# Side-chain replacements in a minibinder against an NYN domain-containing protein

The target, an NYN domain-containing protein from Chloroflexota, or possibly one domain of it: MGFDILVDGYNVIKNNAMFKYVEDKSQAEARNLLIKQLKNRYRNTTDRVVVVFDGKGAREQMLHVDHICVIYSRYGETADSVIARLAVEANDRGVEVMMYSDDGEVKQSVIKQGGHALTTKGLVSSLNAAPKEMEQLSQHRQEMRKVYGVDPKAKYQQDDEEAKKPQIKKKGKSSRRYKSLRIDRKTLK

The starting minibinder, 63 residues long: YLEFAFYALDVARKNGLISEGEVQSLKEGKDDDAIYKVIMSLIKKMSQDELLKFFADVNKWDP

Folding the sequences together gives this model.
Amino acid sequence: MGFDILVDGYNVIKNNAMFKYVEDKSQAEARNLLIKQLKNRYRNTTDRVVVVFDGKGAREQMLHVDHICVIYSRYGETADSVIARLAVEANDRGVEVMMYSDDGEVKQSVIKQGGHALTTKGLVSSLNAAPKEMEQLSQHRQEMRKVYGVDPKAKYQQDDEEAKKPQIKKKGKSSRRYKSLRIDRKTLK
Amino acid sequence: YLEFAFYALDVARKNGLISEGEVQSLKEGKDDDAIYKVIMSLIKKMSQDELLKFFADVNKWDP
Repeated sequence: MGFDILVDGYNVIKNNAMFKYVEDKSQAEARNLLIKQLKNRYRNTTDRVVVVFDGKGAREQMLHVDHICVIYSRYGETADSVIARLAVEANDRGVEVMMYSDDGEVKQSVIKQGGHALTTKGLVSSLNAAPKEMEQLSQHRQEMRKVYGVDPKAKYQQDDEEAKKPQIKKKGKSSRRYKSLRIDRKTLK
Repeated sequence: YLEFAFYALDVARKNGLISEGEVQSLKEGKDDDAIYKVIMSLIKKMSQDELLKFFADVNKWDP
């Protein structure tokens, strides 16, 4: 079971120093960099990831970069209006929403639909930690299948905000090793 | 943005992505566009782990 991950694109960019630095030179490069990091972060998940930007075209545009859905709003419509609609649609399908934006009105519209509104700092922190953690998780799951026949859920360690307290110490290698979220390492043989 | 550019170069140096001599040369030039181009070039060459650490460290820039 996966989440609909809704990302307020320019809100994330403007509230993150490196993305904002890139945006000052090229807005297109900032978008591409954000999309690249989202692609890497969610590449091994069943989550539906949608990033929304304000657009200037006569009609809403939707395109895909691998499994990442990128929406540009039409002229005269904001990204927050699009996100609110997407949250309603996800709720109608019975899908949980994780939305990343610091915009208070956008956050409230998602919360009204029973979704989770998270900060852009939270998203960026997960991007910076999660791909390593996701790679470690993927490797660990494969090894556990060989030995134990267990497939821990690949995705939720990021969304449990957690996750930052990351380590079972013995797993600090260059490996893409997954840190176990369920079991303290000292109880494992 | 020159202050941020210098900070990003120092992070890259601390992370082993660029030499101290290259950072010093870029800082002496005080050319933000040149620094930006170098940083973007480094970003394109970084491994996934290097990129994640670089962004995590750079995002600690909060004046």

The site was mostly helical. Target Ala17, Met18, Phe19, Tyr21, Val22 and Leu33 offered a largely hydrophobic surface, accompanied by polar Lys25, Glu29, Lys36, Gln37 and Asn40 and by a second stretch from Lys121 to Asn128. The binder's first and third helices gathered around target Tyr21, while its fourth lay against target Met18, Gln37 and Asn128.

All structures and binding outcomes here were computed, and none was measured. Each variant was made from the best design so far, the incumbent, and compared with it.

## 1. Position 5

Serine in place of Ala5 was classed as neutral for predicted affinity. In the binder's first helix, packing against target Tyr21 gave way to a hydrogen bond with it. Binder Asp32, however, lost its bonds to target Tyr21 and Lys25, which may have cancelled any benefit. The starting design remained the incumbent.

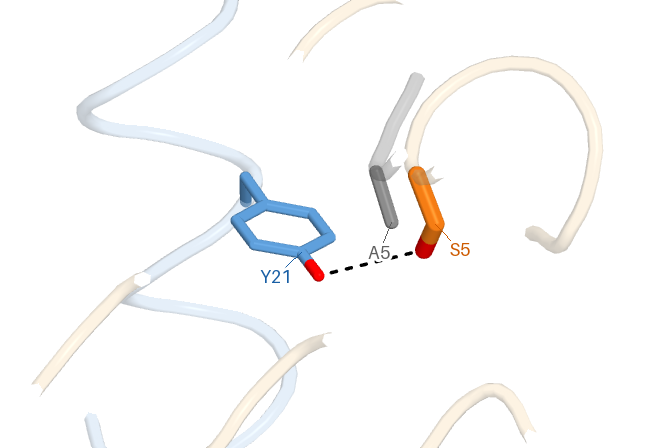
Serine in place of Ala5 beside target Tyr21, with the old side chain gray, the new one orange and the target blue. Only one of the repeated predictions is pictured each time, with dashes for its possible hydrogen bonds; some don't hold up in repeat predictions, and the text doesn't count them.

## 2. Position 52

What asparagine in place of Leu52 did to predicted binding was improve it, and the replacement was kept. This fourth-helix residue still met target Asn128 but left Pro131. Hydrogen bonds appeared from binder Tyr1 to target Asp24 and from binder Gln48 to target Gln37. An amide may suit these polar surroundings better than leucine.

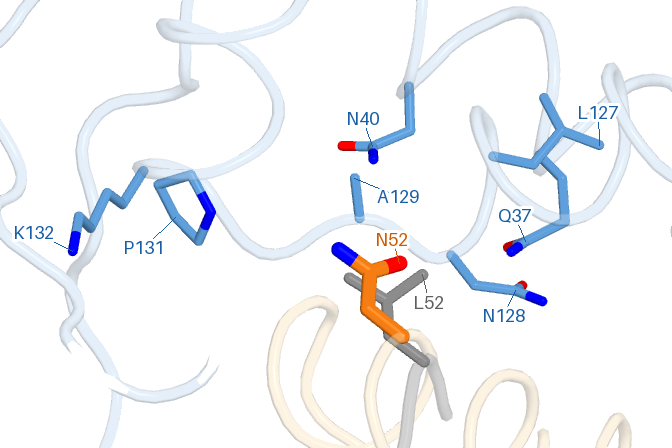
Asparagine in place of Leu52, with target residues including Gln37, Asn40, Asn128 and Pro131.

## 3. Position 53

Next to the incumbent, the variant with arginine in place of Lys53 was predicted to bind about equally well. Neither side chain made a lasting contact with the target from this point on the fourth helix, and the charge was conserved. Lysine stayed.

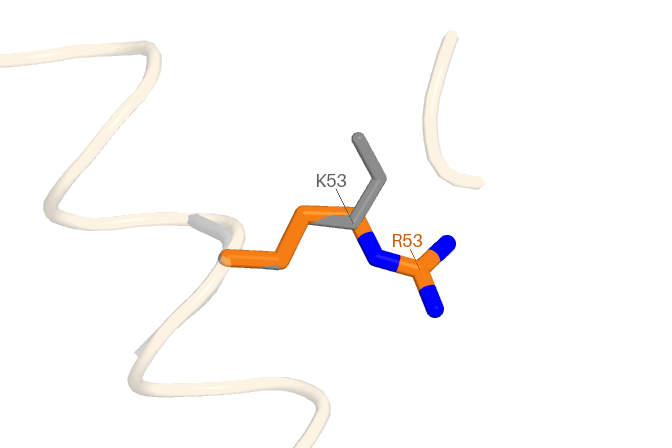
Arginine in place of Lys53, with the old binder laid onto the new pose and no target residue near enough to draw.

## 4. Position 36

With glutamate in place of Tyr36, the binder was expected to bind more loosely, so tyrosine was retained. From the third helix, its ring had rested against target Tyr21, Val22 and Lys25. The variant could not be placed on the target with confidence, so the natural explanation, that a carboxylate cannot supply the ring's broad packing surface, remains an inference.

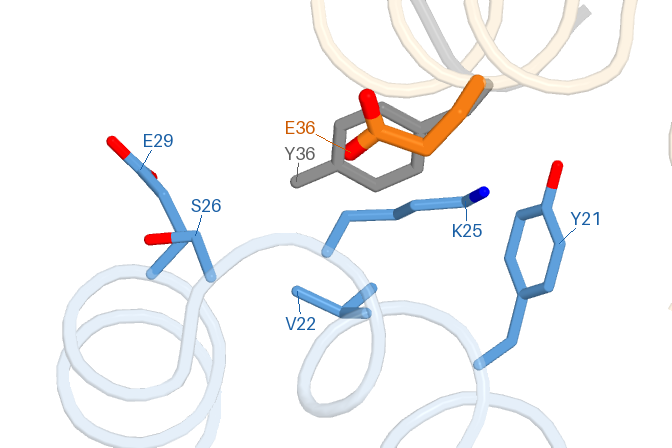
Glutamate in place of Tyr36, with target Tyr21, Val22, Lys25, Ser26 and Glu29.

## 5. Position 56

The variant with leucine in place of Ala56 was predicted to hold the target much as the incumbent did. Both residues touched target Asn128 from the fourth helix. The extra bulk found no new partner, and binder Gln48 lost its hydrogen bond to target Gln37. Alanine stayed.

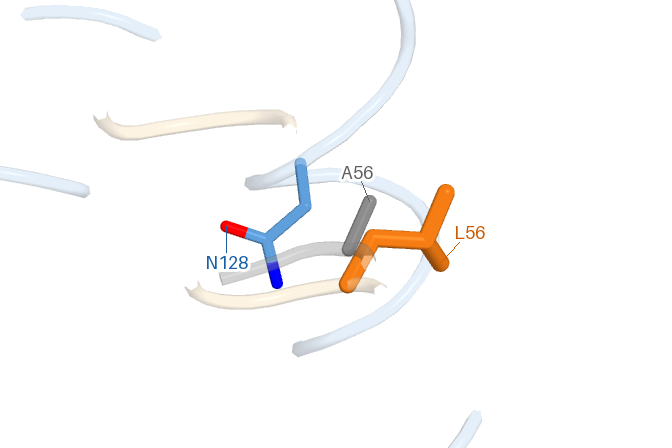
Leucine in place of Ala56, beside target Asn128.

## 6. Position 36

The computed outcome of phenylalanine in place of Tyr36 was no real change in binding, and the incumbent stood. The ring still lay against target Tyr21, Val22 and Lys25. Taken with the glutamate result, this suggested that the aromatic surface mattered and the hydroxyl was dispensable.

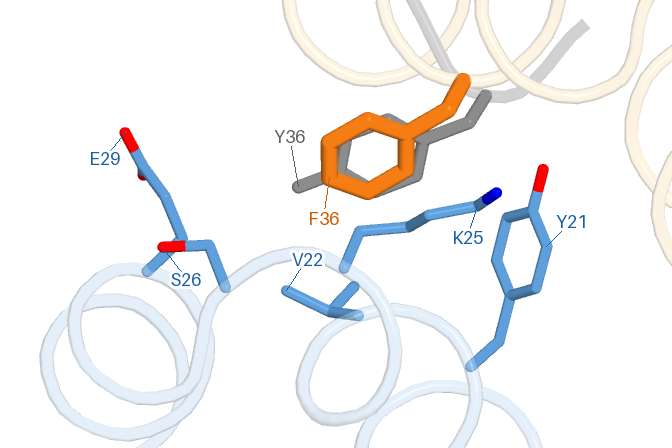
Phenylalanine in place of Tyr36, with target Tyr21, Val22, Lys25, Ser26 and Glu29.

## 7. Position 55

Methionine in place of Phe55 was classed as enhancing predicted affinity and was carried forward. Both side chains reached from the fourth helix to target Met18, Phe19 and Leu33, so the contacts alone did not explain the gain. A flexible thioether may fit this hydrophobic patch more comfortably than a rigid ring.

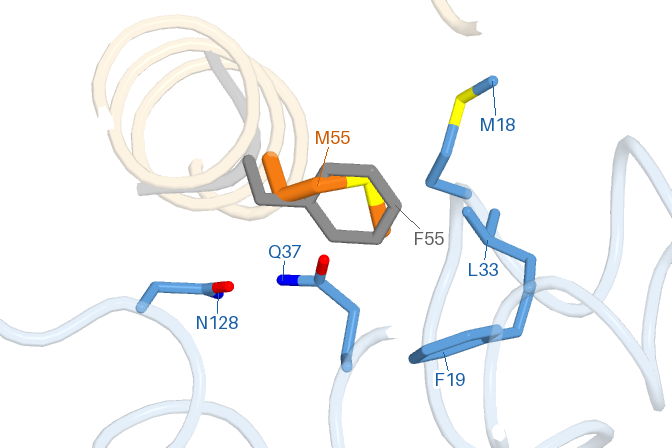
Methionine in place of Phe55, with target Met18, Phe19, Leu33, Gln37 and Asn128.

## 8. Position 51

What tyrosine in place of Leu51 did to predicted binding was reduce it sharply, and leucine stayed. On the fourth helix, leucine had leaned on target Lys36 and Gln37; tyrosine met Leu33 and Gln37, hydrogen-bonding to the latter. But binder Gln48 and Asn52 both lost hydrogen bonds to that glutamine, and binder Met40 left target Val22. The large ring probably disturbed its neighbours' fit.

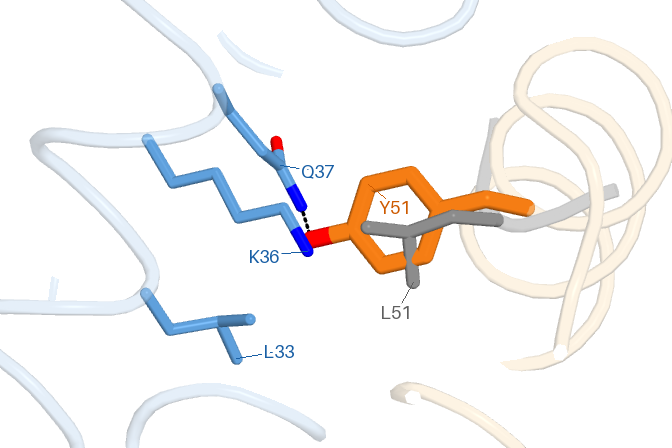
Tyrosine in place of Leu51, with target Leu33, Lys36 and Gln37.

## 9. Position 63

Next to the incumbent, the variant with glutamine in place of Pro63 was predicted to bind better, and it took over. Neither residue engaged the target steadily from the binder's C-terminus, but adjacent Asp62 now packed against target Ala17 and hydrogen-bonded to its backbone. Removing proline's constraint may have let the end of the fourth helix settle.

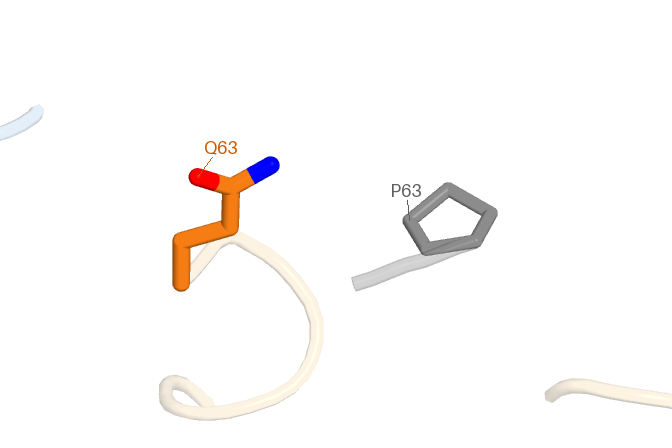
Glutamine in place of Pro63, with the old binder laid onto the new pose and no target residue near enough to draw.

## 10. Position 62

With tyrosine in place of Asp62, the binder was expected to bind more loosely. Aspartate had sat against target Asn16 and Ala17, bonding to the latter's backbone, whereas tyrosine only grazed target Lys121. A short hydrogen-bond acceptor seemed better suited to the start of this target helix, and aspartate was retained.

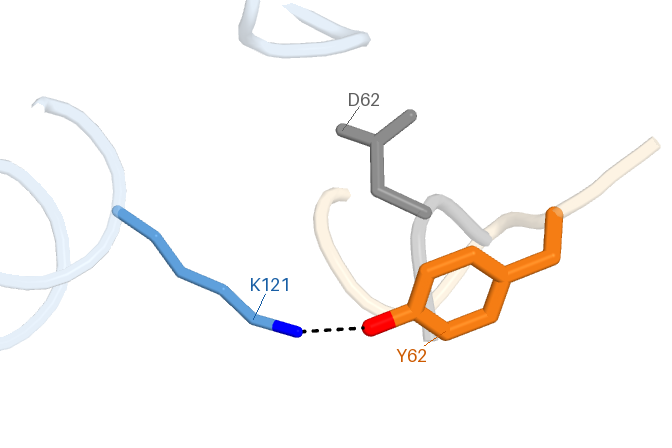
Tyrosine in place of Asp62 near target Lys121, with the old binder laid onto the new pose.

## 11. Position 59

The variant with phenylalanine in place of Asn59 was predicted to bind more avidly and became the incumbent. Asparagine had touched target Val124 from the fourth helix; the ring also covered Lys121 and Ser125, plausibly burying more nonpolar surface. Binder Asn52 left target Asn128, while target Glu29 gained packing from binder Met40 and a salt bridge from binder Lys44, so the benefit may not have been wholly local.

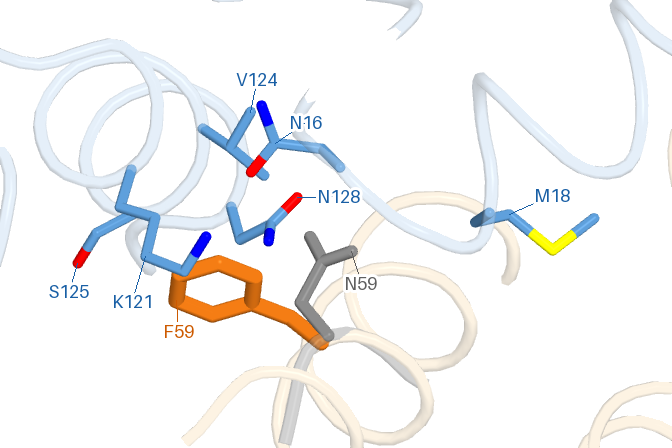
Phenylalanine in place of Asn59, with target residues including Lys121, Val124 and Ser125.

## 12. Position 51

The computed outcome of phenylalanine in place of Leu51 was a loss of binding, and leucine was kept. The ring added target Leu33 to leucine's contacts, but binder Gln48 and Asn52 again lost their hydrogen bonds to target Gln37, with Gln48 bonding to target Asn40 instead. The salt bridge to target Glu29 also disappeared. Since both aromatics cost the Gln37 bonds, ring bulk was the likely problem.

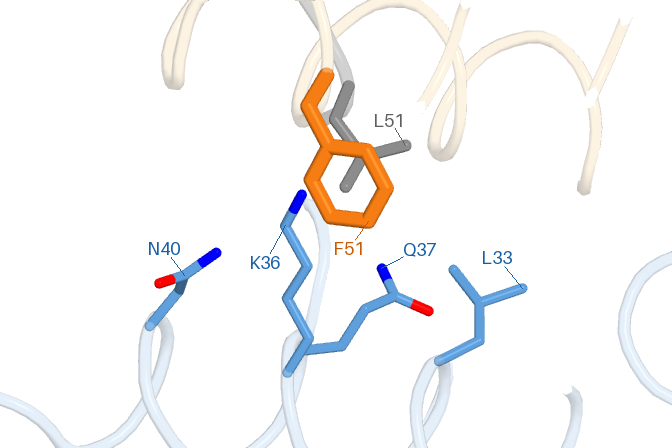
Phenylalanine in place of Leu51, with target Leu33, Lys36, Gln37 and Asn40.

## 13. Position 55

Phenylalanine in place of Met55, a return to the starting residue, was classed as reducing predicted affinity. The ring kept the hydrophobic partners and added target Gln37, yet binder Met40 and Lys44 lost target Glu29, and binder Phe59 lost target Ser125. Methionine, now favored in two backgrounds, stayed; it may let the whole binder seat better.

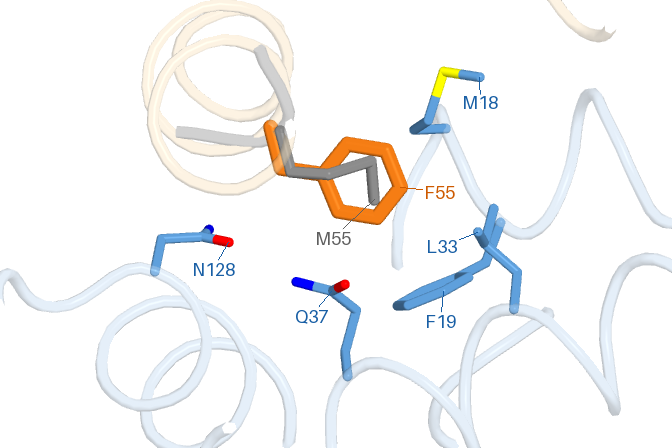
Phenylalanine in place of Met55, with target Met18, Phe19, Leu33, Gln37 and Asn128.

## 14. Position 58

Alanine in place of Val58 did essentially nothing to predicted binding. The smaller fourth-helix side chain still reached target Met18, apparently well enough. Binder Tyr36 gained contact with target Val22, while binder Asp32 lost its hydrogen bond to target Tyr21. Valine remained.

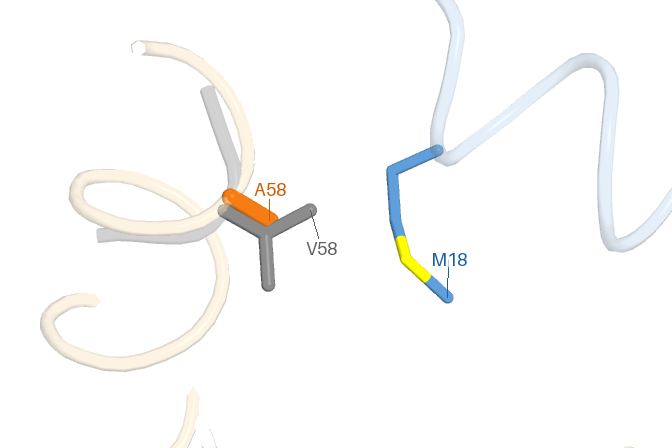
Alanine in place of Val58, beside target Met18.

## 15. Position 36

Next to the current incumbent, the variant with phenylalanine in place of Tyr36 was predicted to bind about equally well. Tyrosine had packed against target Tyr21 and Lys25, with a backbone hydrogen bond to Tyr21. Phenylalanine lacked that bond but kept the packing and added target Val22, again pointing to the ring as the useful part. Tyrosine stayed.

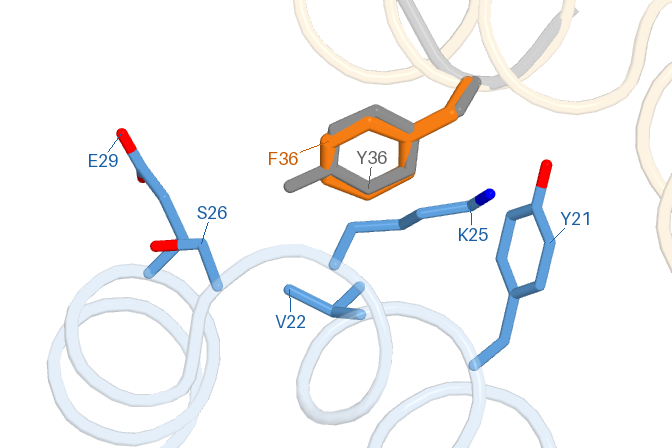
Phenylalanine in place of Tyr36, with target Tyr21, Val22, Lys25, Ser26 and Glu29.

## 16. Position 48

With arginine in place of Gln48, the binder was expected to bind more loosely, so glutamine was kept. Early in the fourth helix, arginine still touched target Asn40 but gave up the hydrogen bond to Gln37 and came against target Arg43, where like charges probably repelled. Binder Lys44 also lost its salt bridge, and binder Phe54 its contact with target Met18.

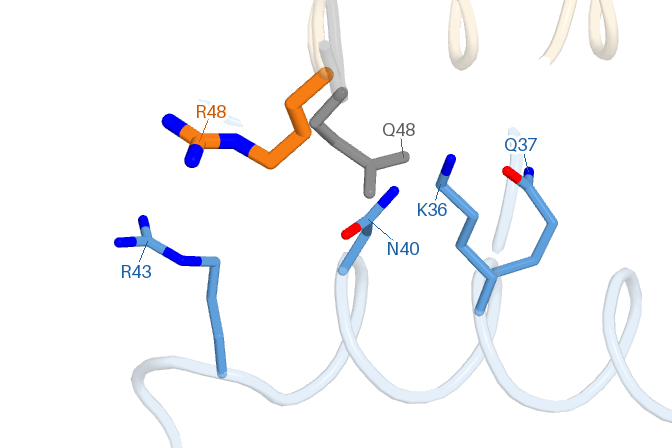
Arginine in place of Gln48, with target Lys36, Gln37, Asn40 and Arg43.

## 17. Position 35

The variant with alanine in place of Ile35 was predicted to hold the target much as the incumbent did. Either third-helix residue merely brushed target Tyr21, so there was presumably little interface to lose. The replacement was not carried forward.

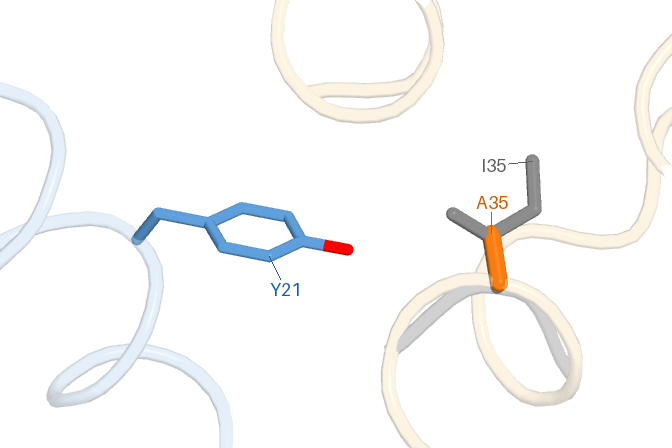
Alanine in place of Ile35, near target Tyr21.

## What the target wants from a binder

The best design overall: YLEFAFYALDVARKNGLISEGEVQSLKEGKDDDAIYKVIMSLIKKMSQDELNKFMADVFKWDQ

It combined asparagine in place of Leu52, methionine in place of Phe55, phenylalanine in place of Asn59 and glutamine in place of Pro63. Its predicted binding was far better than the start's, and its interface was confidently modelled.

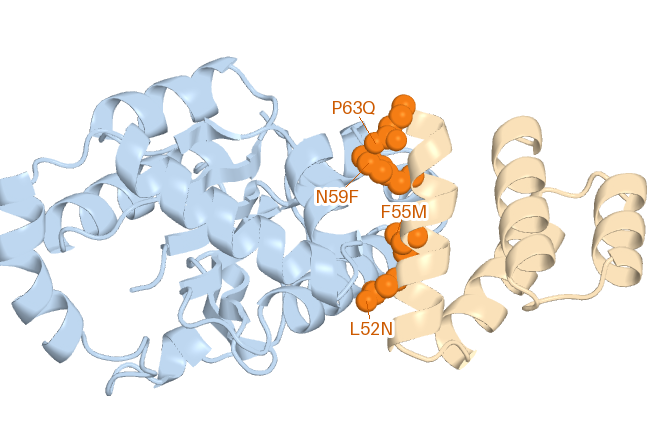
The final complex, with the target pale blue, the binder pale orange and side chains that differ from the start as orange spheres.

The predictions favor hydrophobic side chains matched to each patch: flexible methionine at binder position 55 against target Met18, Phe19 and Leu33, phenylalanine at 59 across target Lys121, Val124 and Ser125, and tyrosine or phenylalanine at 36 against target Tyr21 and Lys25. Binder Phe4 and Phe54 also covered target Met18, though neither was varied.

Around that packing they favor neutral amides at binder positions 48 and 52 to bond with target Gln37, leucine at 51 beside them, and aspartate at 62 for the backbone of target Ala17, followed by glutamine rather than proline. Salt bridges from binder Asp32 and Asp33 to target Lys25, and from binder Lys44 to target Glu29, were present but not tested directly. Binder positions 5, 35, 53, 56 and 58 tolerated the replacements tried.

The predictions argue against aromatic rings at binder position 51, phenylalanine at 55, tyrosine at 62, glutamate at 36, and arginine at 48 near target Arg43. At 51 and 55 especially, a ring could add a local contact while the binder lost polar bonds elsewhere, so a replacement is best judged across the whole interface.